# Fitting a nanobody to a staphylococcal eL8-family protein

The surface this nanobody covers is a short β-strand with helices and loops around it, presenting a mix of hydrophobic side chains, charges and backbone groups. It belongs to a ribosomal protein eL8/eL30/eS12/Gadd45 domain-containing protein from Staphylococcus. All structures and outcomes here are computed, and none has been checked by experiment.

Target sequence: MNQQQILNFLGLAMRAGKVKTGESVILAELKKHRLKLVLIASDASDNTKNNLINKCHSYQTPYRIISHRDDLGDALGKSARVNIGITDQGFAKKLMSMIDE

Starting nanobody: EVQLQASGGGFVQPGGSLRLSCAASGYTFSIYLMGWFRQAPGKEREFVSAIRPSPDGITYYADSVKGRFTISRDNSKNTVYLQMNSLRAEDTATYYCAPLLVHTGFRRPSRYDYWGQGTQVTVSS

Predicted starting complex, target first:
């Protein structure tokens, strides 16, 4: 699956109300086991990537590193985003299937 | 300074087994997807297997090796393994390991920036 198809589906997840973003929001939702997948921008700083990956590991939440922050923001109809949380298992499974293909 | 040392190859008869190891250094091994690829003379490098880092640790296999090969990793030793059983002549190749941070396209060799020298596996009677 190409990157644009993945980003289009992320936009669908956003319109369905199944997306969270923002560092404090993501961390809170991770602690409550409400995130089924975390997407991390490939151009996030090493510190940001390492911190997010460690938290995902601690809370047993899958993650994928994809795209760039501007592309992720555009998919959500927002400014640049370095972290995105998917709250729905169905959308998360589909996204992982598209990324892993 | 990224270094990948693949070992464990050798000469084996059809039906035999080998266990490949790939020791990695110069980067944070625990956060990378690790892939195994192989290349026979005159052929393009092709995907064999991959394993994601924690927490999901999902494994992937090319159809031609499913059920015969098993990938695993040990983060405490910075090492990925490929257990190869029921080997066939078609498995003869140089086997390479490679790390990948950005997860899309992990089956494509062009996505990987670092390769070691690989280890030779020869399956012949």

Residues are numbered sequentially along each chain, not by an antibody scheme. At the start, the nanobody's CDR3 loop lies along the strand, with its His103 hydrogen-bonded backbone to backbone with target Ile65. CDR2 meets target His57, Tyr63, Arg64 and Asp100, while CDR1 reaches target Ile53. Each step makes substitutions in the running best nanobody, and they are carried forward only if the design improves.

## Step 1

What does Ser54→Pro/Leu101→Glu do?

Prediction: The effect is neutral, and the starting design remains the running best. Binder residue 54 trades packing against target His57 for a backbone hydrogen bond to target Tyr63. The new glutamate keeps leucine's contact with target Ile65 and adds a salt bridge to target Lys49. Exposed salt bridges often barely repay the cost of displacing water, which may apply here.

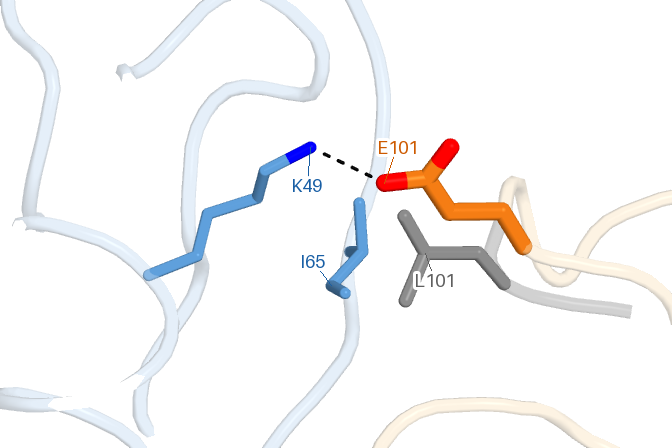
Leu101→Glu beside target Lys49 and Ile65, with the old side chain gray, the new one orange and target residues blue. These views use one predicted model apiece and draw its polar contacts as dashes; some don't hold up in repeat predictions, and the text doesn't count them.

## Step 2

How does Arg52→Tyr/Arg107→Glu fare?

Prediction: The pair is expected to destabilize the complex. Both binder arginines engage target Asp100, Arg52 through a salt bridge and Arg107 through a hydrogen bond to its backbone. The variant cannot be placed reliably, so its contacts are unknown, but removing positive charges and adding a negative one plausibly suits this acidic spot poorly.

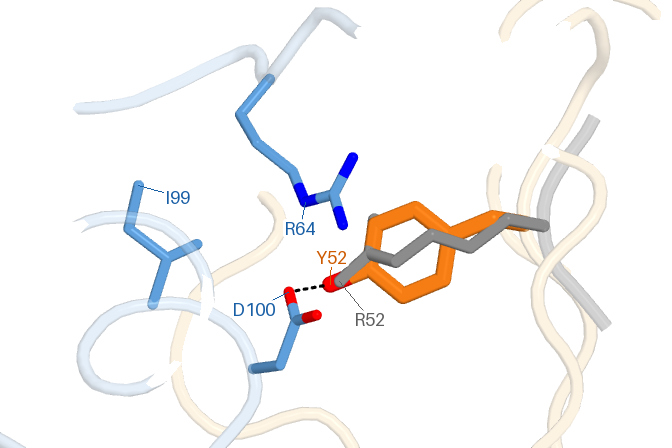
Arg52→Tyr with target Arg64, Ile99 and Asp100.

## Step 3

What follows from Ile31→Leu/Asp56→Ala?

Prediction: Modelled stability is essentially unchanged. Binder residue 31 leaves target Ile53 and Tyr63 for Asp46, Lys49 and Asn50. The alanine gives up a salt bridge to target Arg64, and binder Thr104 comes off target Ile66. The new packing may offset those losses.

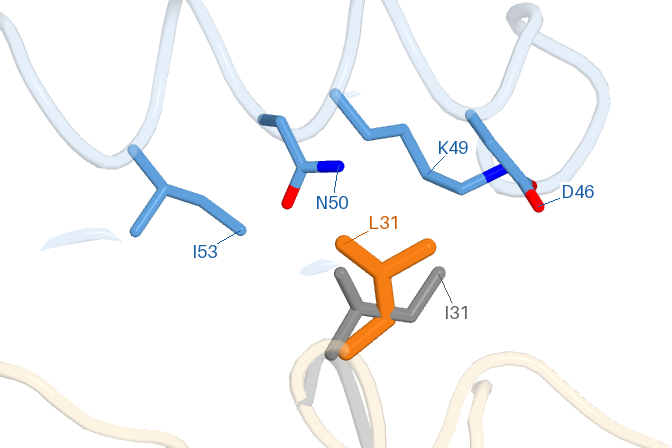
Ile31→Leu near target Asp46, Lys49, Asn50 and Ile53, with the old binder laid onto the new pose.

## Step 4

What happens with Asp56→Ser/His103→Tyr?

Prediction: The effect is negative, and the variant's position on the target is uncertain. Serine cannot form aspartate's salt bridge to target Arg64, though step 3 tolerates that loss. Binder His103 fits against target Tyr63 and Arg64 while pairing with the strand, so a larger ring might disturb that arrangement.

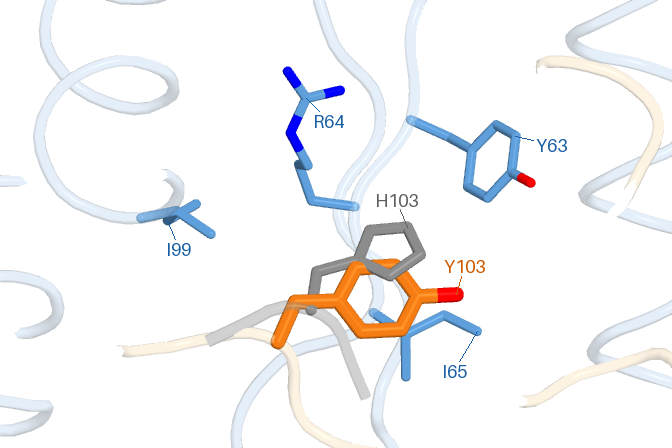
His103→Tyr with target Tyr63, Arg64, Ile65 and Ile99.

## Step 5

How does the complex respond to Thr104→Ser/Gly105→Ala?

Prediction: There is no appreciable change. Without its methyl group, binder residue 104 rests against target Ile99 in place of Ile66, exchanging one hydrophobic neighbour for another. Binder residue 105 only grazes the target as either glycine or alanine.

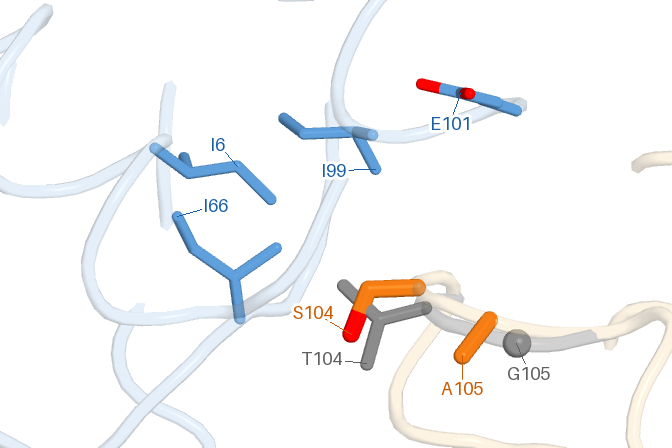
Thr104→Ser/Gly105→Ala among target Ile6, Ile66, Ile99 and Glu101.

## Step 6

What comes of Gly105→Pro/Arg107→Met?

Prediction: These substitutions are predicted to destabilize the complex, and no dependable structure emerges. Methionine cannot reproduce the arginine side chain's hydrogen bonding, putting the link to the backbone of target Asp100 at risk. Proline also restricts CDR3 where glycine leaves it flexible. Either change could be responsible.

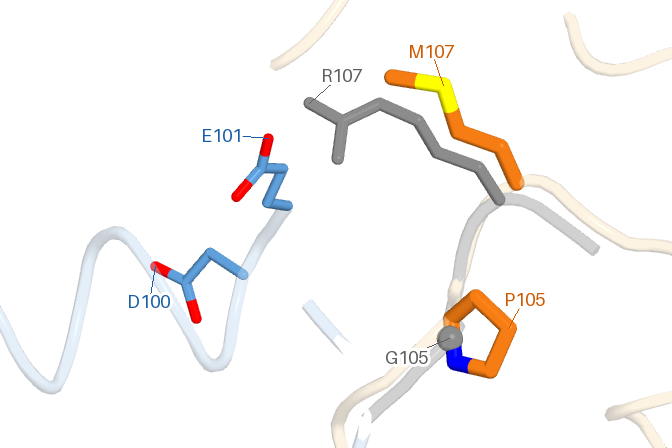
Gly105→Pro/Arg107→Met beside target Asp100 and Glu101.

## Step 7

What is the effect of Arg52→Asn/Thr104→Ser?

Prediction: The effect is strongly positive, and this becomes the running best. Binder Arg52 forms a salt bridge with target Asp100 but sits close to the like charge of target Arg64. The shorter, neutral asparagine gives up both interactions while still packing against that arginine. Binder Ser54 now contacts target Tyr63 and hydrogen-bonds to its backbone, and binder Asp56 reaches target Pro62.

Binder Ser104 moves to target Ile99, as it does in the neutral step 5. This suggests that the gain comes from CDR2 settling against the strand, although neither substitution is tested alone.

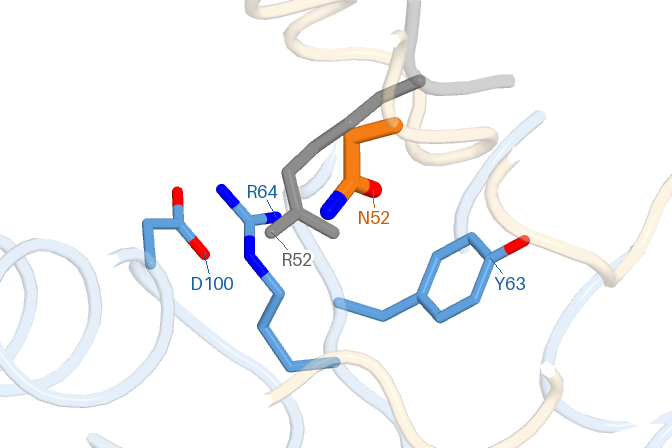
Arg52→Asn with target Tyr63, Arg64 and Asp100.

## Step 8

How does Met34→Glu/Ile58→Lys fare?

Prediction: The pair is predicted to stabilize the complex and is carried forward. Binder residue 34 has no lasting target contact in either form, and residue 58 only brushes target Arg64 and Asp100. Elsewhere, binder Arg107 gains a hydrogen bond to the backbone of target Glu101. The substituted residues' own contacts do not explain the gain.

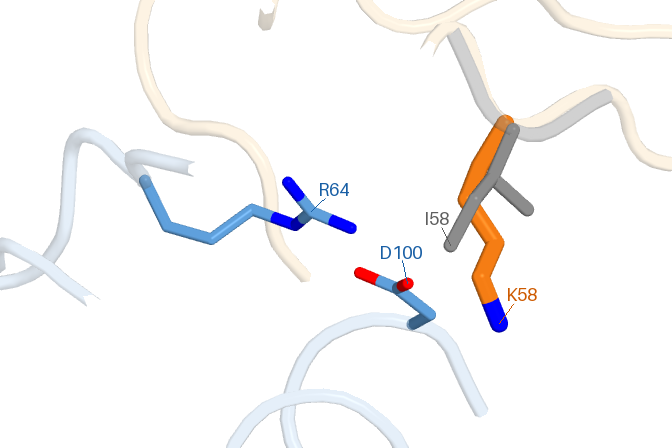
Ile58→Lys near target Arg64 and Asp100.

## Step 9

What does Ser54→Met/Pro55→His do?

Prediction: The effect is strongly negative. In the running best, binder Ser54 hydrogen-bonds to target Arg64 and the Tyr63 backbone, while binder Pro55 nestles among target His57, Gln60, Thr61 and Tyr63. Methionine instead lies against target Ile53 and His57, and the new histidine finds no steady partner.

Binder Asn52 and Asp56 also lose hold of target Arg64. New CDR1 hydrogen bonds to target Asp46 and Asn50 apparently cannot compensate for disrupting this compact turn.

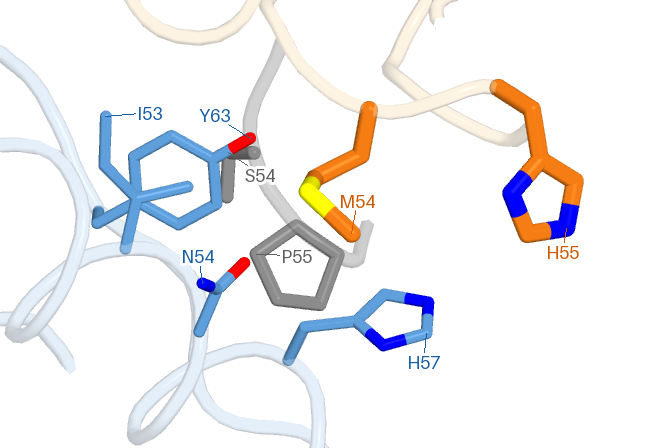
Ser54→Met/Pro55→His near target Ile53, Asn54, His57 and Tyr63, with the old binder laid onto the new pose.

## Step 10

What happens with Ser30→Gly/Arg107→Lys?

Prediction: The modelled complex is destabilized. Binder residue 30 remains marginal, but lysine loses arginine's hydrogen bonds to the backbone of target Asp100 and Glu101. Binder Ser54 also loses its hydrogen bonds, although binder Asn52 gains one to target Asp100. Positive charge alone may be insufficient at 107, where arginine offers a broader set of donors.

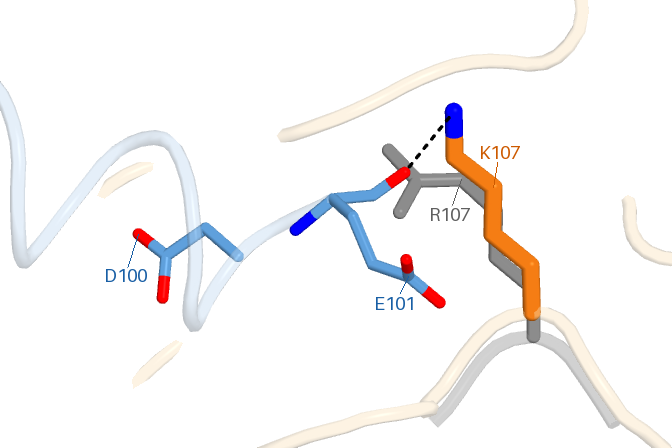
Arg107→Lys beside target Asp100 and Glu101.

## Step 11

What follows from Ser30→Asn/Ser54→Asp?

Prediction: A large negative effect results, with no trustworthy placement of the nanobody. Binder Ser30 only skims target Tyr63, whereas Ser54 bonds to its backbone. Aspartate lacks serine's hydroxyl donor and could bring a charge against a backbone carbonyl, which is one possible cause.

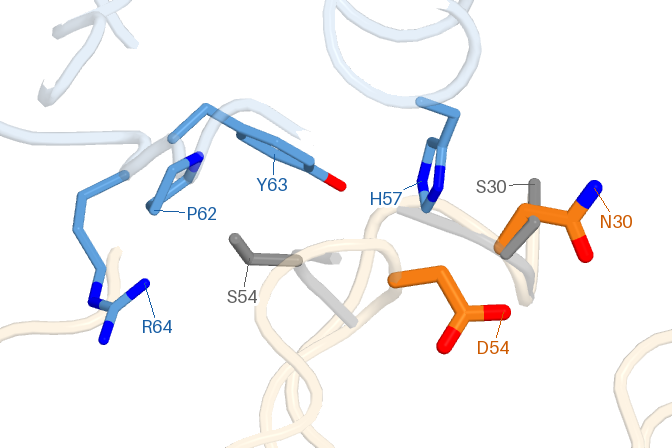
Ser30→Asn/Ser54→Asp near target His57, Pro62, Tyr63 and Arg64, with the variant laid onto the earlier design's pose.

## Step 12

How does the complex respond to Asp56→Arg/Phe106→Met?

Prediction: It is expected to be destabilized. Reversing the charge at binder position 56 removes the salt bridge to target Arg64 and the contact with target Pro62. Methionine hardly reaches target Asp100, where phenylalanine lies against it. Binder Asn52 and Ser54 lose strand contacts as CDR1 gains others, suggesting a shift like that in step 9.

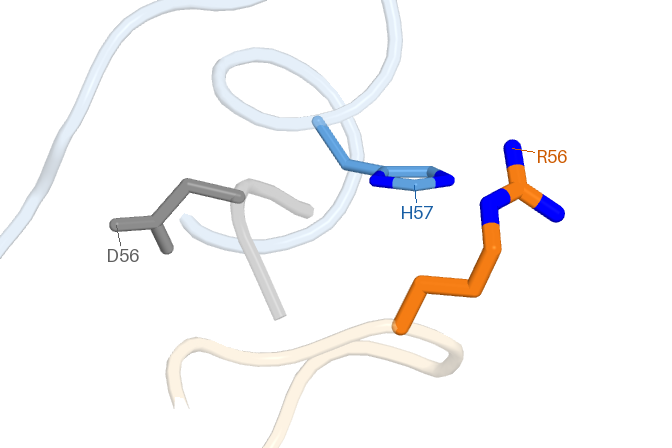
Asp56→Arg near target His57, with the old binder laid onto the new pose.

## Step 13

What comes of Ser54→Lys/Leu101→Phe?

Prediction: The pair is predicted to destabilize the complex severely. Lysine leans on target His57 and forfeits serine's hydrogen bonds to target Tyr63 and Arg64. Phenylalanine, despite its size, makes less contact with target Ile65 than leucine does. Binder Tyr32 picks up target Lys49 and Ile65, but the larger side chains seem to fit the strand poorly.

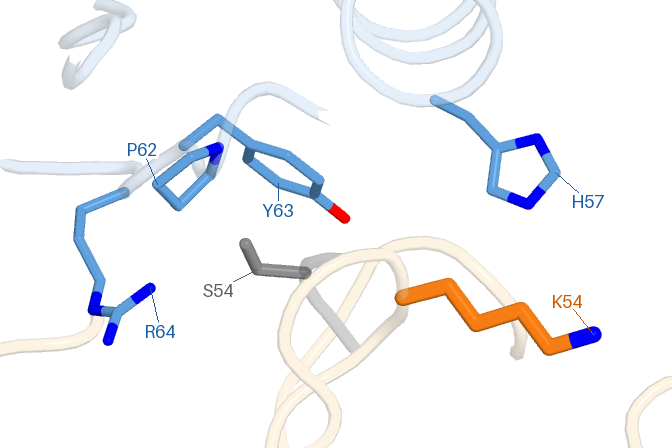
Ser54→Lys with target His57, Pro62, Tyr63 and Arg64.

## Step 14

What is the effect of Lys58→Gly/Phe106→Gln?

Prediction: It is strongly negative, and the variant's binding geometry is unresolved. Glycine removes a positive charge near target Asp100 and may loosen CDR2. Glutamine replaces the ring resting on that same aspartate with a flexible polar group. The two contributions cannot be separated.

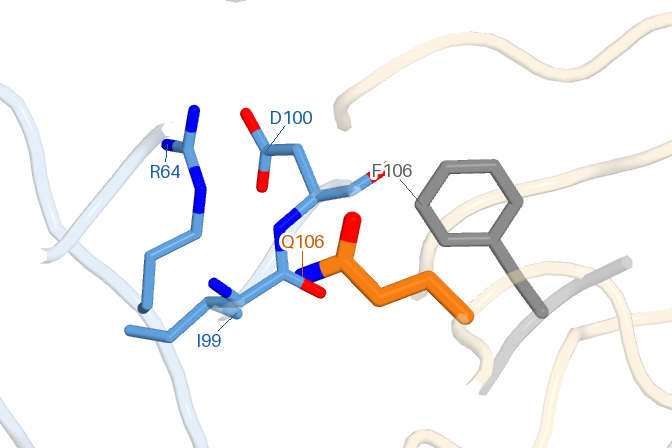
Phe106→Gln near target Arg64, Ile99 and Asp100, with the variant laid onto the earlier design's pose.

## Step 15

What happens with Lys58→Arg/Leu100→Lys?

Prediction: The effect is positive, and both substitutions join the running best. Binder Arg58 forms a salt bridge with target Asp100, which lysine only brushes, although it also approaches the like charge of target Arg64. Binder residue 100 has no steady target contact before or after, while binder Ile31 gains packing against target Lys49 and Ile65. The salt bridge is a plausible contributor, but an indirect effect of the new lysine is possible too.

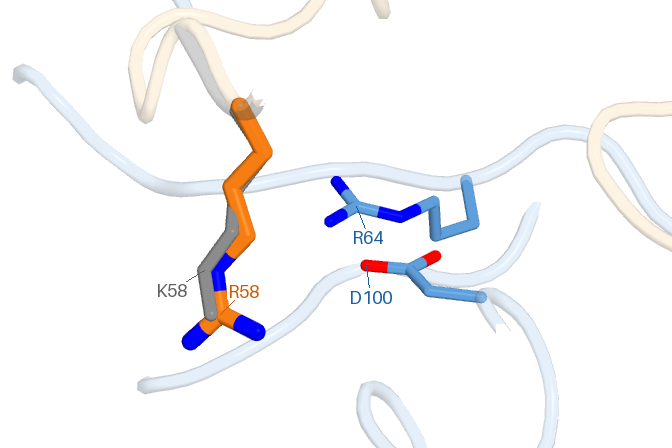
Lys58→Arg with target Arg64 and Asp100.

## Step 16

How does Gly105→Tyr/Arg107→Tyr fare?

Prediction: The two tyrosines destabilize the computed complex. Binder Tyr105 reaches target Asn2 and the backbone of target Gln3. Binder Tyr107 lies against target Glu101 but loses arginine's hydrogen bonds to the backbone there and at Asp100. The added contacts appear to be worth less than those bonds.

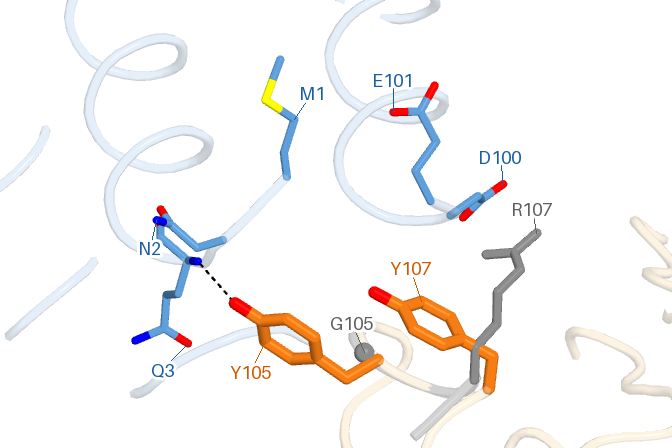
Gly105→Tyr/Arg107→Tyr with target Met1, Asn2, Gln3, Asp100 and Glu101.

## Step 17

What does Asn52→Arg/Arg58→Ile do?

Prediction: Restoring these starting residues has a large negative effect. The salt bridge to target Asp100 passes from binder position 58 back to 52, and binder Ser54 loses its contacts with target Tyr63 and Arg64. Both designs put an arginine near target Arg64, so repulsion alone is an unlikely explanation. Together with step 7, this suggests that a long side chain at 52 keeps the turn from seating.

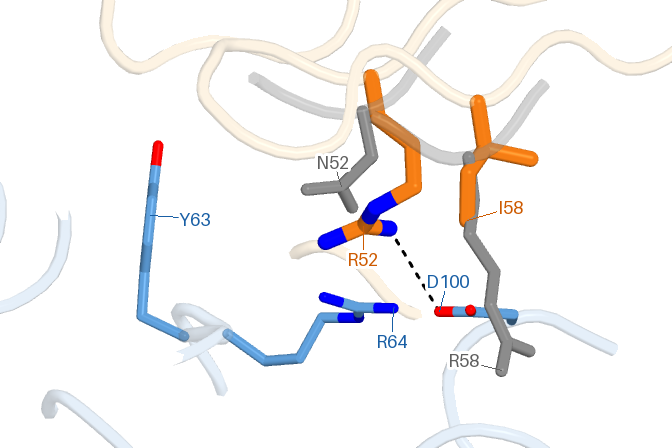
Asn52→Arg/Arg58→Ile with target Tyr63, Arg64 and Asp100.

## Step 18

What follows from Leu101→Ala/Phe106→Met?

Prediction: The effect on modelled stability is negative. Alanine seems too short to preserve leucine's hydrophobic contact with target Ile65. Methionine still packs against target Asp100, but neighbouring binder Arg107 loses its hydrogen bond there. Binder Ile31 also leaves target Lys49, and a new hydrogen bond from binder Asn52 to target Arg64 apparently falls short of compensating.

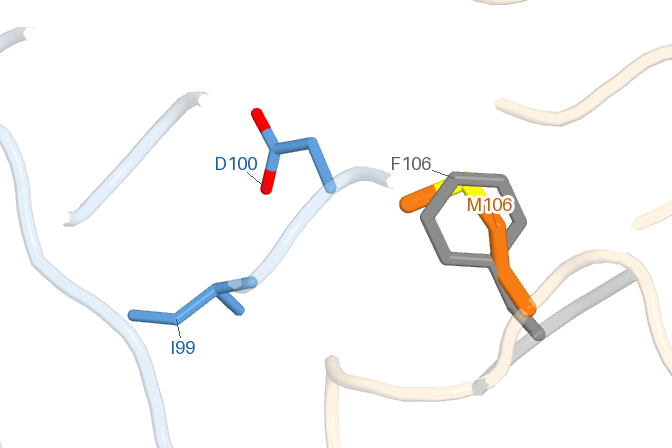
Phe106→Met beside target Ile99 and Asp100.

## Step 19

What comes of Ser54→Gly/Val102→Ala?

Prediction: The pair is expected to destabilize the complex greatly. Glycine loses serine's hydrogen bonds and only skims target His57 and Tyr63, although binder Pro55 gains contact with target Pro62. Binder residue 102 touches the target lightly in both forms. Since neither substitution adds bulk, the missing hydroxyl or a more flexible turn is a likelier cause than crowding.

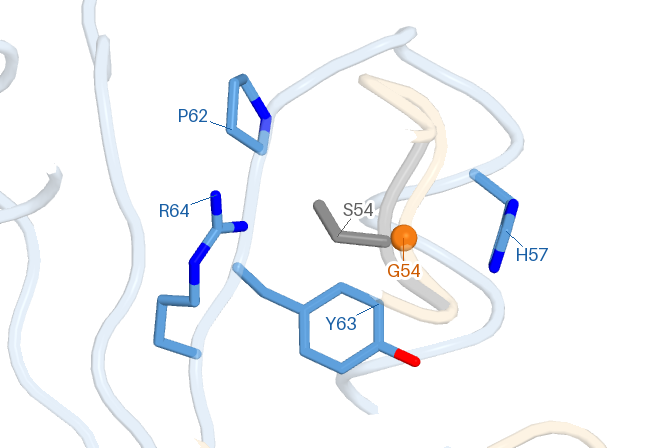
Ser54→Gly with target His57, Pro62, Tyr63 and Arg64.

## Which design is best overall?

The design from step 15 is predicted to be far better than the start, and its interface is modelled with confidence. It carries Met34→Glu/Arg52→Asn/Ile58→Arg/Leu100→Lys/Thr104→Ser, accumulated in steps 7, 8 and 15.

Final nanobody: EVQLQASGGGFVQPGGSLRLSCAASGYTFSIYLEGWFRQAPGKEREFVSAINPSPDGRTYYADSVKGRFTISRDNSKNTVYLQMNSLRAEDTATYYCAPKLVHSGFRRPSRYDYWGQGTQVTVSS

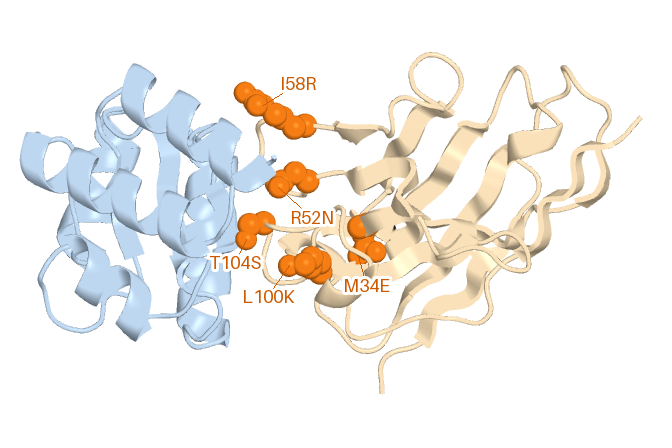
The final complex, with the target pale blue, the binder pale orange and side chains that differ from the start as orange spheres.

## What does this target want from a binder?

The predictions favor a compact CDR2 seated against target Tyr63 and Arg64, though paired substitutions make each individual preference an inference. On the binder, that means a short, neutral asparagine at 52, a hydrogen-bonding serine at 54, proline at 55 and an acidic residue at 56. An arginine reaching target Asp100 is better placed at binder position 58 than at 52.

In CDR3, they favor leucine at 101 against target Ile65, histidine at 103 along the strand, phenylalanine at 106 against target Asp100, and arginine at 107 bonding to the target's C-terminal backbone. Binder Glu34, Lys100 and Ser104 accompany gains, but their own value is unresolved.

The predictions argue against bulk at binder position 52, charge reversal at 56, and replacing Phe106 or Arg107, even with similar residues. Above all, they favor keeping Ser54 once it bonds to the strand: proline is tolerated there in the starting design, but every later variant that replaces the serine fares far worse.